The starting design is a 65-residue minibinder that lays two helices and a trailing loop against gluconokinase from a Verrucomicrobiota bacterium. All structures and binding effects here are computed predictions, not experimental measurements.

Target sequence: MPKKSSRAVILMGVAGSGKTAVGMRVAQKLDWILLDADDFHPPANIEKMKHGIPLNDLDRAPWLQRLHDELQRQIAEGHSVILACSALKESYRKVLRDEVSPPLFVYLDVDPETIRDRLQHRTHFFPKELMESQFAALEKPRDAIIVDARKPLNEVVEQVIQAVTGLTD

Starting binder sequence: MTPEERHRIQIELYLLHLELKKIYLRLFRRRSRRARRLERFVYRLTEEIGPIVQAYFTDGNFPRR

In silico complex, binder last:
């Protein structure tokens, strides 16, 4: 009889794709730990941000390592965890991977027009240039589970749950 | 508003958003009915600014202008 093992899931996608809303509901339904990547910046990165200095790859490396180590720590403690992290570039995703306990990447796939429609009714000053820069920076994952995030929130949540718990167990 | 002033305000909004998320996650972990009501309230506050500041500061990146 197989025993369930702890899982690390990375919920990725552009800003406005619903990572936080989806991650919260998945974590509630599965009784998983919810983490947000922005909470893991080292103090030195926060200081650069306060002074308006952009982070470079040397700054990002310890941030990505902290995220990797936290995912692995949760697994080692017997917890399942979902991390909300945009993770737009393959080089970032490489650091988040692990050979022994690989996290499962779930990509919330959505188009710019759908995001604009969703945000247009909630904010009046959402620059479309920023939305376009998100998609320009995105390196689409090749080995992630793709979830259609154009669907209603409840359907997206259910698809993610099915993907991370497996249908054939 | 000058580009430098707009950039400064975006940084301040991002830092505020980080603090709101810390509060939100703390409430989420408590798993009580009262914490859930406050959680929804704090979540709604962050939703108004989250998409804008996250687009500016994705994966630790800032636009220079």
């Amino acid at each position: 009889m197989p025993k369930k093992s702890s899982r690390a899931v990375i919920l990725m996608g552009v800003a406005g794709s619903g990572k936080t809303a989806v991650g919260m509901r998945v974590a509630q339904k599965l009784d998983w730990i919810l983490l947000d990547a922005d909470d893991f910046h080292p103090p030195a990165n926060i200081e650069k941000m306060k002074h308006g200095i952009p982070l470079n790859d040397l700054d990002r490396a310890p941030w990505l390592q902290r995220l990797h180590d936290e995912l692995q720590r949760q697994i080692a403690e017997g917890h399942s965890v979902i991390l909300a992290c945009s993770a737009l570039k393959e080089s970032y995703r490489k650091v988040l991977r692990d050979e022994v306990s690989p996290p499962l990447f779930v990509y919330l796939d959505v188009d710019p027009e759908t995001i604009r429609d969703r945000l247009q009714h909630r904010t009046h000053f959402f620059p479309k240039e920023l939305m376009e820069s998100q998609f320009a920076a995105l390196e689409k994952p090749r080995d992630a589970i793709i979830v259609d995030a154009r669907k209603p929130l409840n359907e997206v949540v259910e698809q993610v749950i099915q993907a991370v718990t497996g249908l054939t167990d | 508003m000058t580009p430098e002033e707009r950039h400064r305000i975006q940084i301040e909004l991002y830092l505020l958003h980080l603090e709101l998320k810390k509060i939100y996650l703390r409430l989420f972990r408590r798993r009580s009915r009262r914490a859930r009501r406050l959680e929804r309230f704090v979540y709604r506050l962050t939703e108004e600014i989250g998409p804008i500041v996250q687009a500016y500061f994705t994966d630790g990146n800032f636009p220079r202008r």

The binder's first helix runs from target Met49 and Lys50, past the acidic Asp36 and Asp38, to Met24. Its second helix meets target Leu119, Phe125 and Leu130, and its tail reaches target Leu88 and Pro54. Each step makes one or two swaps in the reference, the best design so far. Swaps carry forward only when their variant becomes the reference.

## Step 1: Y43Q

Binder Tyr43, on the second helix, only grazes target Ala21. Swapping it for glutamine is predicted to strengthen binding greatly, and the variant becomes the reference. Gln43 rests against target Met24, while binder His7 gains a hydrogen bond to the backbone of target Met49. The slimmer side chain may let the whole binder settle better.

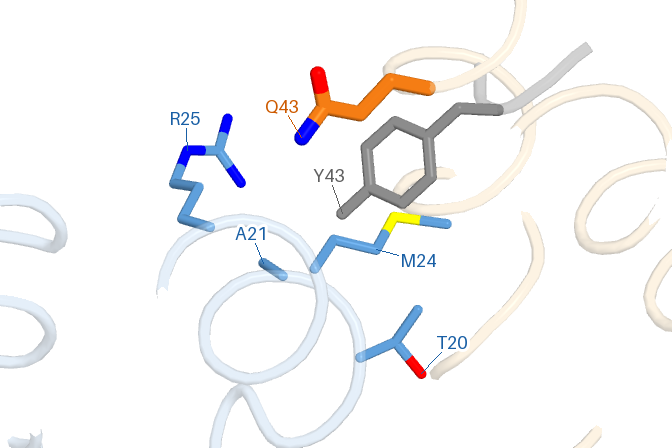
Y43Q, with the old side chain in gray, the new one in orange, and target Thr20, Ala21, Met24 and Arg25 in blue. Only one of the repeated predictions is pictured each time, with dashes for its possible hydrogen bonds; the text follows the consensus of the predictions, so the two can differ.

## Step 2: Y14W and G60L

Binder Tyr14 touches target Asp38, Ile46 and Met49, hydrogen-bonding to the Asp38 backbone, while binder Gly60 skims target Leu55 and Arg60. Predicted affinity is much lower with these swaps. The pose shifts: Trp14 retains only target Ile46, and Leu60 meets target Met49, Gly52 and Pro54. Added bulk at either position could be displacing the binder.

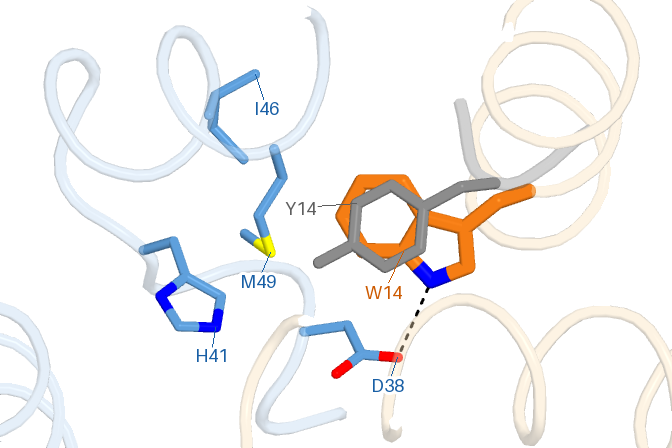
Y14W beside target Asp38, His41, Ile46 and Met49.

## Step 3: E48R and F62D

Binder Glu48 forms a salt bridge with target Arg122, and binder Phe62 covers target Met49 and Gly52 through Pro54. The calculation strongly disfavors the pair and yields no reliable pose. Repulsion between arginines and a charge on a largely nonpolar patch are both plausible causes.

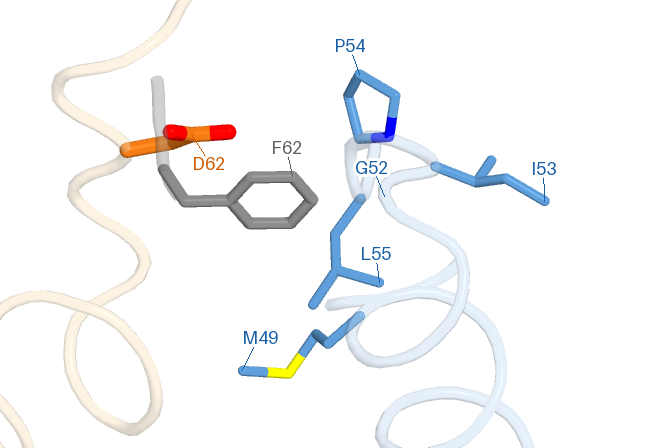
F62D laid onto the reference pose, with target Met49, Gly52, Ile53, Pro54 and Leu55.

## Step 4: E47G

Binder Glu47 lies against target Ala21 and pairs with the charge of target Arg25. Glycine here is predicted to weaken binding. Gly47 makes only a backbone hydrogen bond to target Arg122. The cost probably reflects the lost salt bridge, and perhaps glycine's tendency to loosen helices.

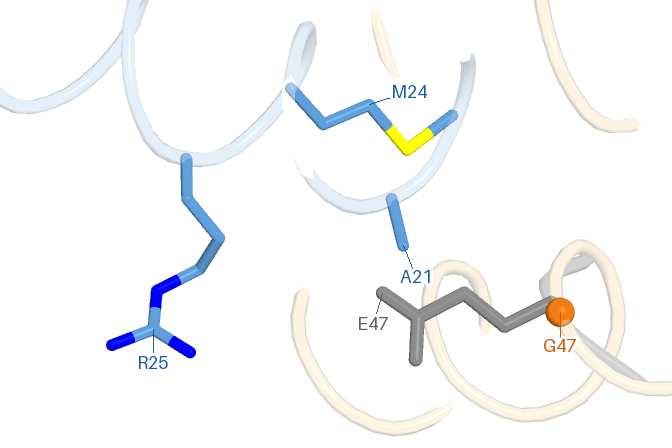
E47G near target Ala21, Met24 and Arg25.

## Step 5: E48D

Binder Glu48 holds target Arg122 through packing, a backbone hydrogen bond and its salt bridge. With aspartate, predicted affinity falls sharply, and the binder cannot be placed with confidence. Aspartate keeps the charge but is one carbon shorter, suggesting that glutamate's reach or its greater helix preference matters.

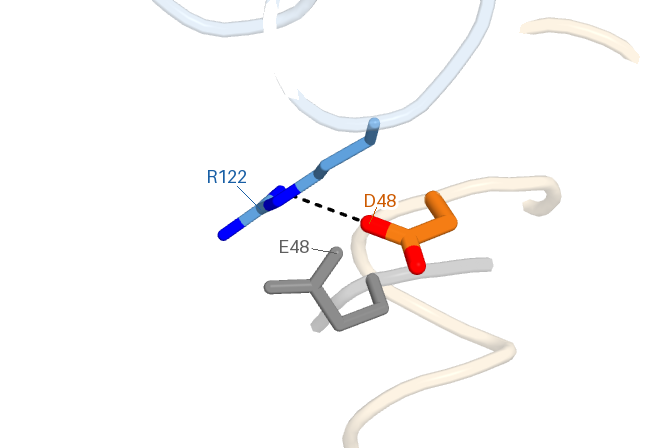
E48D with target Arg122.

## Step 6: L25H and F28R

Late in the first helix, binder Leu25 contacts target Leu34, and binder Phe28 contacts target Gln28. The calculation favors these swaps, and both enter the reference. His25 stays against target Leu34, while Arg28 hydrogen-bonds to the backbone of target Ala27 and Trp32. Arginine suits exposed backbone carbonyls, which may explain the gain, although neither swap is tested alone.

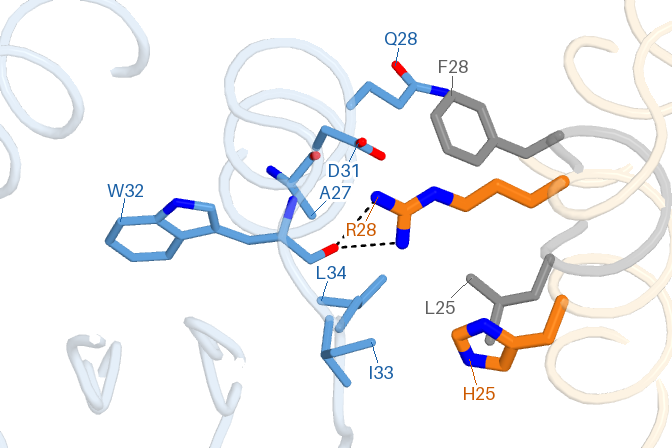
L25H and F28R among target Ala27, Gln28, Asp31, Trp32 and Leu34.

## Step 7: T58E

In the binder's tail, Thr58 touches target Leu88 and hydrogen-bonds to target Gln134. The swap lowers predicted affinity. Glu58 sits elsewhere, bonding to target Ser86 but approaching target Asp38, and binder Asp59 loses contact with target Trp63 and Tyr92. Like-charge repulsion and disturbed tail packing probably outweigh the new bonds.

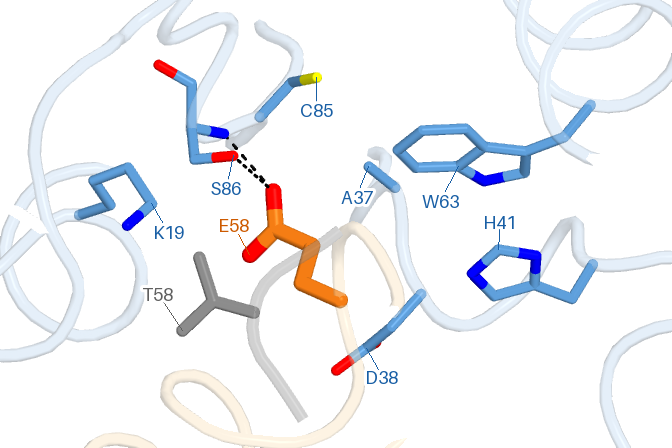
T58E, with the old binder laid onto the new pose, near target Asp38, His41, Trp63 and Ser86.

## Step 8: A55G

Binder Ala55 leans on target Phe126. Removing its methyl group leaves predicted affinity about the same, so the reference stands. Gly55 makes only glancing contacts, while binder Gln10 gains a hydrogen bond to the backbone of target Phe125. Either the methyl contributes little or the new bond may compensate.

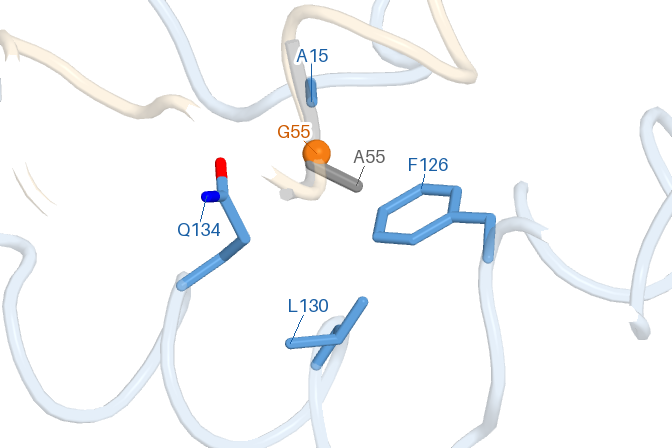
A55G with target Ala15, Phe126, Leu130 and Gln134.

## Step 9: P51Y and I52T

Binder Pro51 meets target Gly16 and Leu119, and binder Ile52 meets target Arg122 and Phe125. The calculation shows no clear preference, and neither swap is kept. Tyr51 lies against target Leu119 and Arg122, whereas Thr52 almost leaves the surface. Packing gained at one position may offset that lost at the other.

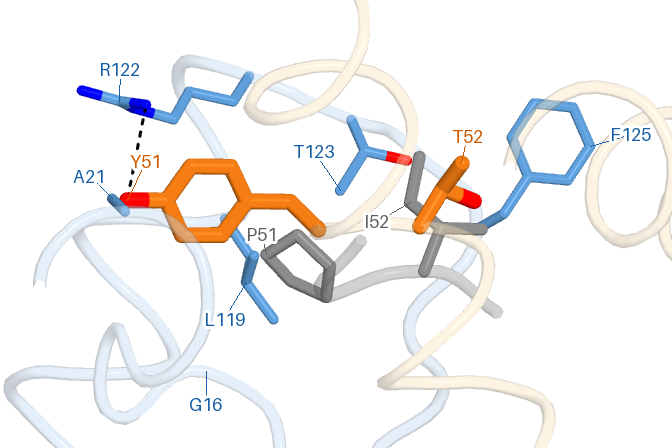
P51Y and I52T beside target Gly16, Leu119, Arg122 and Phe125.

## Step 10: H7T and G60W

Binder His7 hydrogen-bonds to the backbone of target Met49, and binder Gly60 shares a backbone hydrogen bond with target Leu55. Together the swaps are predicted to weaken binding greatly. Thr7 finds no lasting partner, and Trp60 merely brushes target Arg60. Both bonds are lost, and, as in step 2, bulk at position 60 may share the blame.

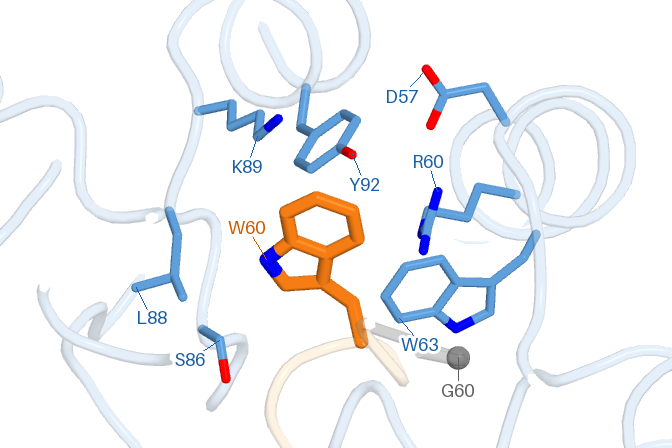
G60W near target Asp57, Arg60, Trp63 and Tyr92.

## Step 11: A55S and Y56A

Binder Ala55 and Tyr56 rest on target Phe126 and Leu130, respectively. Predicted binding is essentially unchanged, and the reference stays. Ser55 hydrogen-bonds to target Lys19 and, through its backbone, to target Asp38, while Ala56 hardly reaches the target. These bonds, with new contacts between the first helix and target Phe125, may make up for the missing ring.

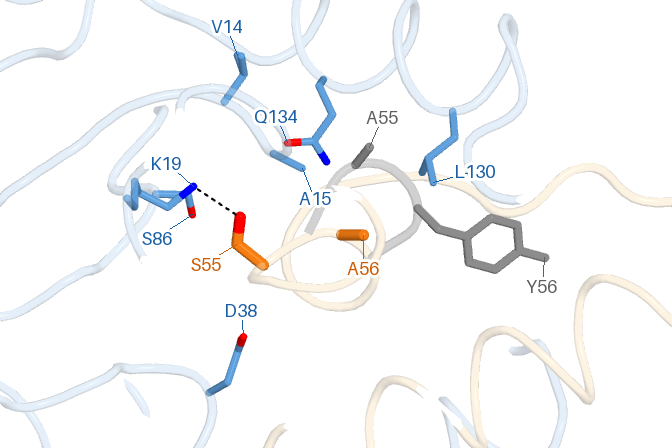
A55S and Y56A, with the old binder laid onto the new pose, near target Lys19, Asp38, Leu130 and Gln134.

## Step 12: Y14F and T46I

Binder Tyr14 contacts target Asp38 and Met49 and bonds to the Asp38 backbone; binder Thr46 touches target Met24. Predicted affinity is higher, and this variant becomes the reference. Phe14 gives up the hydrogen bond but fits against target Asp38, Ile46 and Met49. The binder's own Ile46 remains on target Met24. Each swap removes a hydroxyl beside nonpolar target side chains, so either or both could supply the gain.

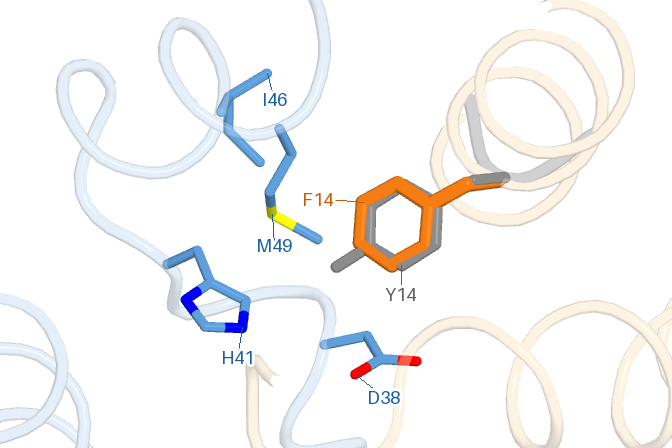
Y14F with target Asp38, His41, Ile46 and Met49.

## Step 13: I11L and F62W

Binder Ile11 sits on target Met49 and Lys50, and binder Phe62 spans target Met49 and Gly52 through Pro54. The pair is neutral in the calculation and is not carried forward. Both new residues keep those partners, and Trp62 adds target Leu55. These sites appear to tolerate similar hydrophobic side chains.

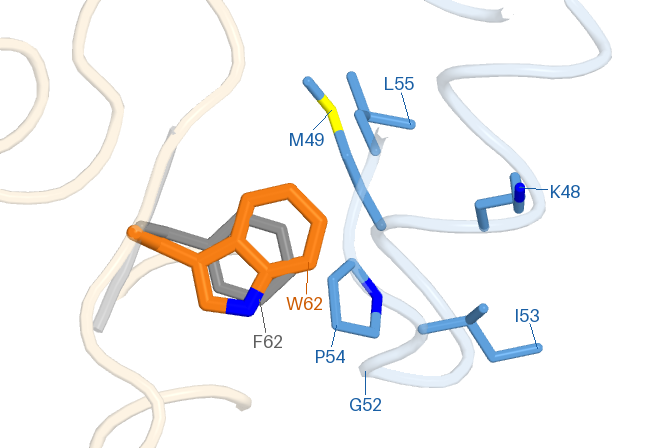
F62W against target Met49, Gly52, Ile53, Pro54 and Leu55.

## Step 14: F14N and L18R

Binder Phe14 lies among target Asp38, Ile46 and Met49; a turn later, binder Leu18 touches target Asp38 and Asp39. The calculation strongly disfavors this variant. Asn14 has no stable contact, and Arg18 bonds to the backbone of target Asp38 without forming a salt bridge. Losing the ring's packing is a likely cause, though the arginine may contribute.

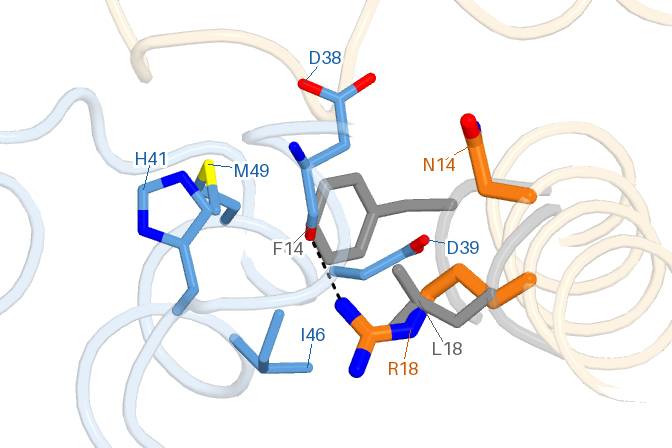
F14N and L18R near target Asp38, Asp39, Ile46 and Met49.

## Step 15: P51I

Binder Pro51 contacts target Leu119. Isoleucine makes little difference to predicted affinity, so proline stays. Ile51 reaches the same leucine, as tyrosine does in step 9, suggesting that several shapes can serve here.

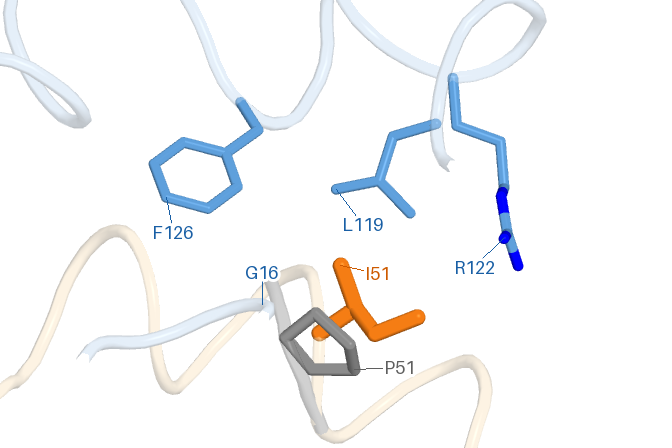
P51I with target Gly16, Leu119, Arg122 and Phe126.

## Step 16: I11N and T58V

Binder Ile11 presses against target Met49 and Lys50, while binder Thr58 touches target Leu88 and hydrogen-bonds to target Gln134. Binding is predicted to be far weaker. Asn11 keeps only faint contact, and Val58 preserves the packing but loses the hydrogen bond. The penalty could come from polarity at a hydrophobic site, the missing hydroxyl, or both.

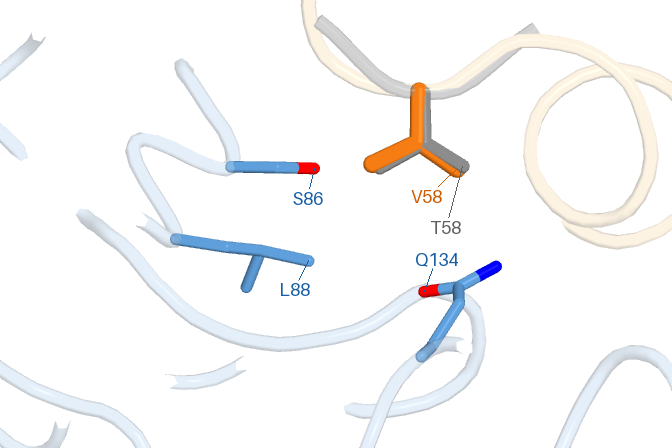
T58V beside target Ser86, Leu88 and Gln134.

## Step 17: K21H and R64Y

Binder Lys21 forms salt bridges with target Asp36 and Asp39, and binder Arg64 touches target Pro54. Predicted affinity holds roughly level, leaving the reference in place. His21 contacts both aspartates and hydrogen-bonds to Asp39, while Tyr64 moves to target Gly52. A hydrogen bond may partly substitute for the salt bridges.

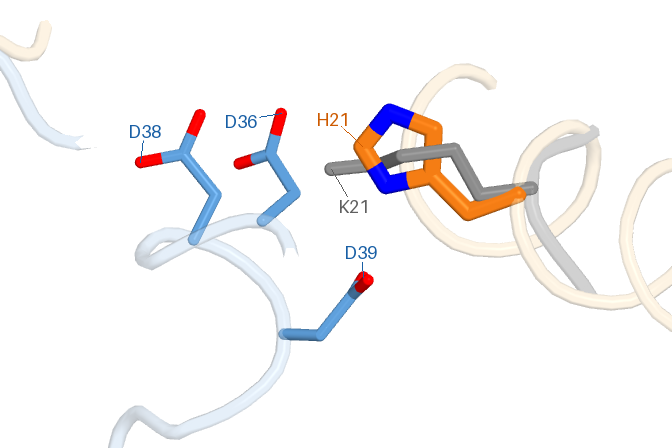
K21H facing target Asp36, Asp38 and Asp39.

## Step 18: Y24Q and Q43H

Binder Tyr24 and Gln43 each rest on target Met24 and hydrogen-bond to target Gln28. The swaps are heavily disfavored by the calculation. Gln24 makes no persistent contact, and His43 keeps only target Met24. Losing both bonds to Gln28, along with the tyrosine ring, probably loosens this end of the interface.

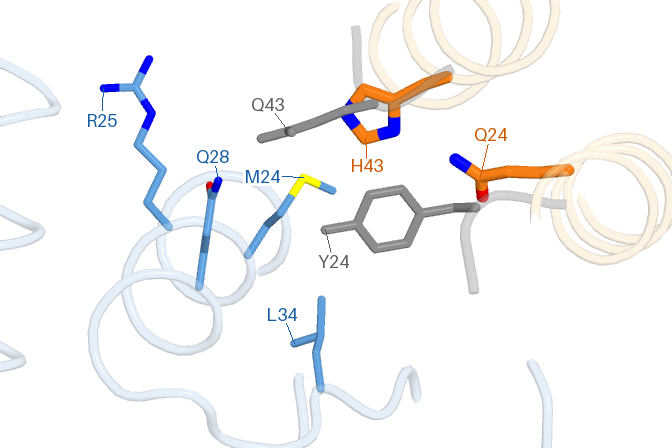
Y24Q and Q43H with target Met24, Arg25, Gln28 and Leu34.

## What the target wants

The best design overall is the reference from step 12. It carries Y14F, L25H, F28R, Y43Q and T46I, has a confidently modelled interface, and is predicted to bind far more strongly than the start.

Final binder sequence: MTPEERHRIQIELFLLHLELKKIYHRLRRRRSRRARRLERFVQRLIEEIGPIVQAYFTDGNFPRR

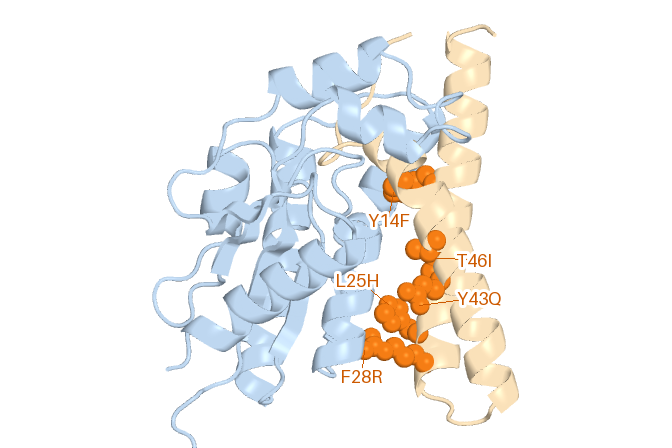
The final complex, with the target in pale blue, the binder in pale orange, and side chains that differ from the start as orange spheres.

On the binder's first helix, the predictions favor a branched hydrophobic residue at 11 and phenylalanine at 14 against target Met49, with His7 bonding to that residue's backbone. They accept lysine or histidine at 21, facing the target's aspartates, and favor His25 together with Arg28. Around target Met24 and Gln28, they favor binder Tyr24, Gln43 and Ile46, of which only Gln43 is tested alone.

On the second helix, the calculation prefers glutamates at 47 and 48, opposite target Arg25 and Arg122. In the tail it favors threonine at 58 for target Gln134, glycine at 60, and an aromatic ring at 62 over target Pro54. Binder positions 51 and 55 appear tolerant.

The predictions argue against glycine at 47, a shorter acid at 48 and glutamate at 58. Less certainly, because the evidence comes from paired swaps, they also discourage small polar residues at 11 and 14, tryptophan at 14, positive charge at 48, bulk at 60 and negative charge at 62.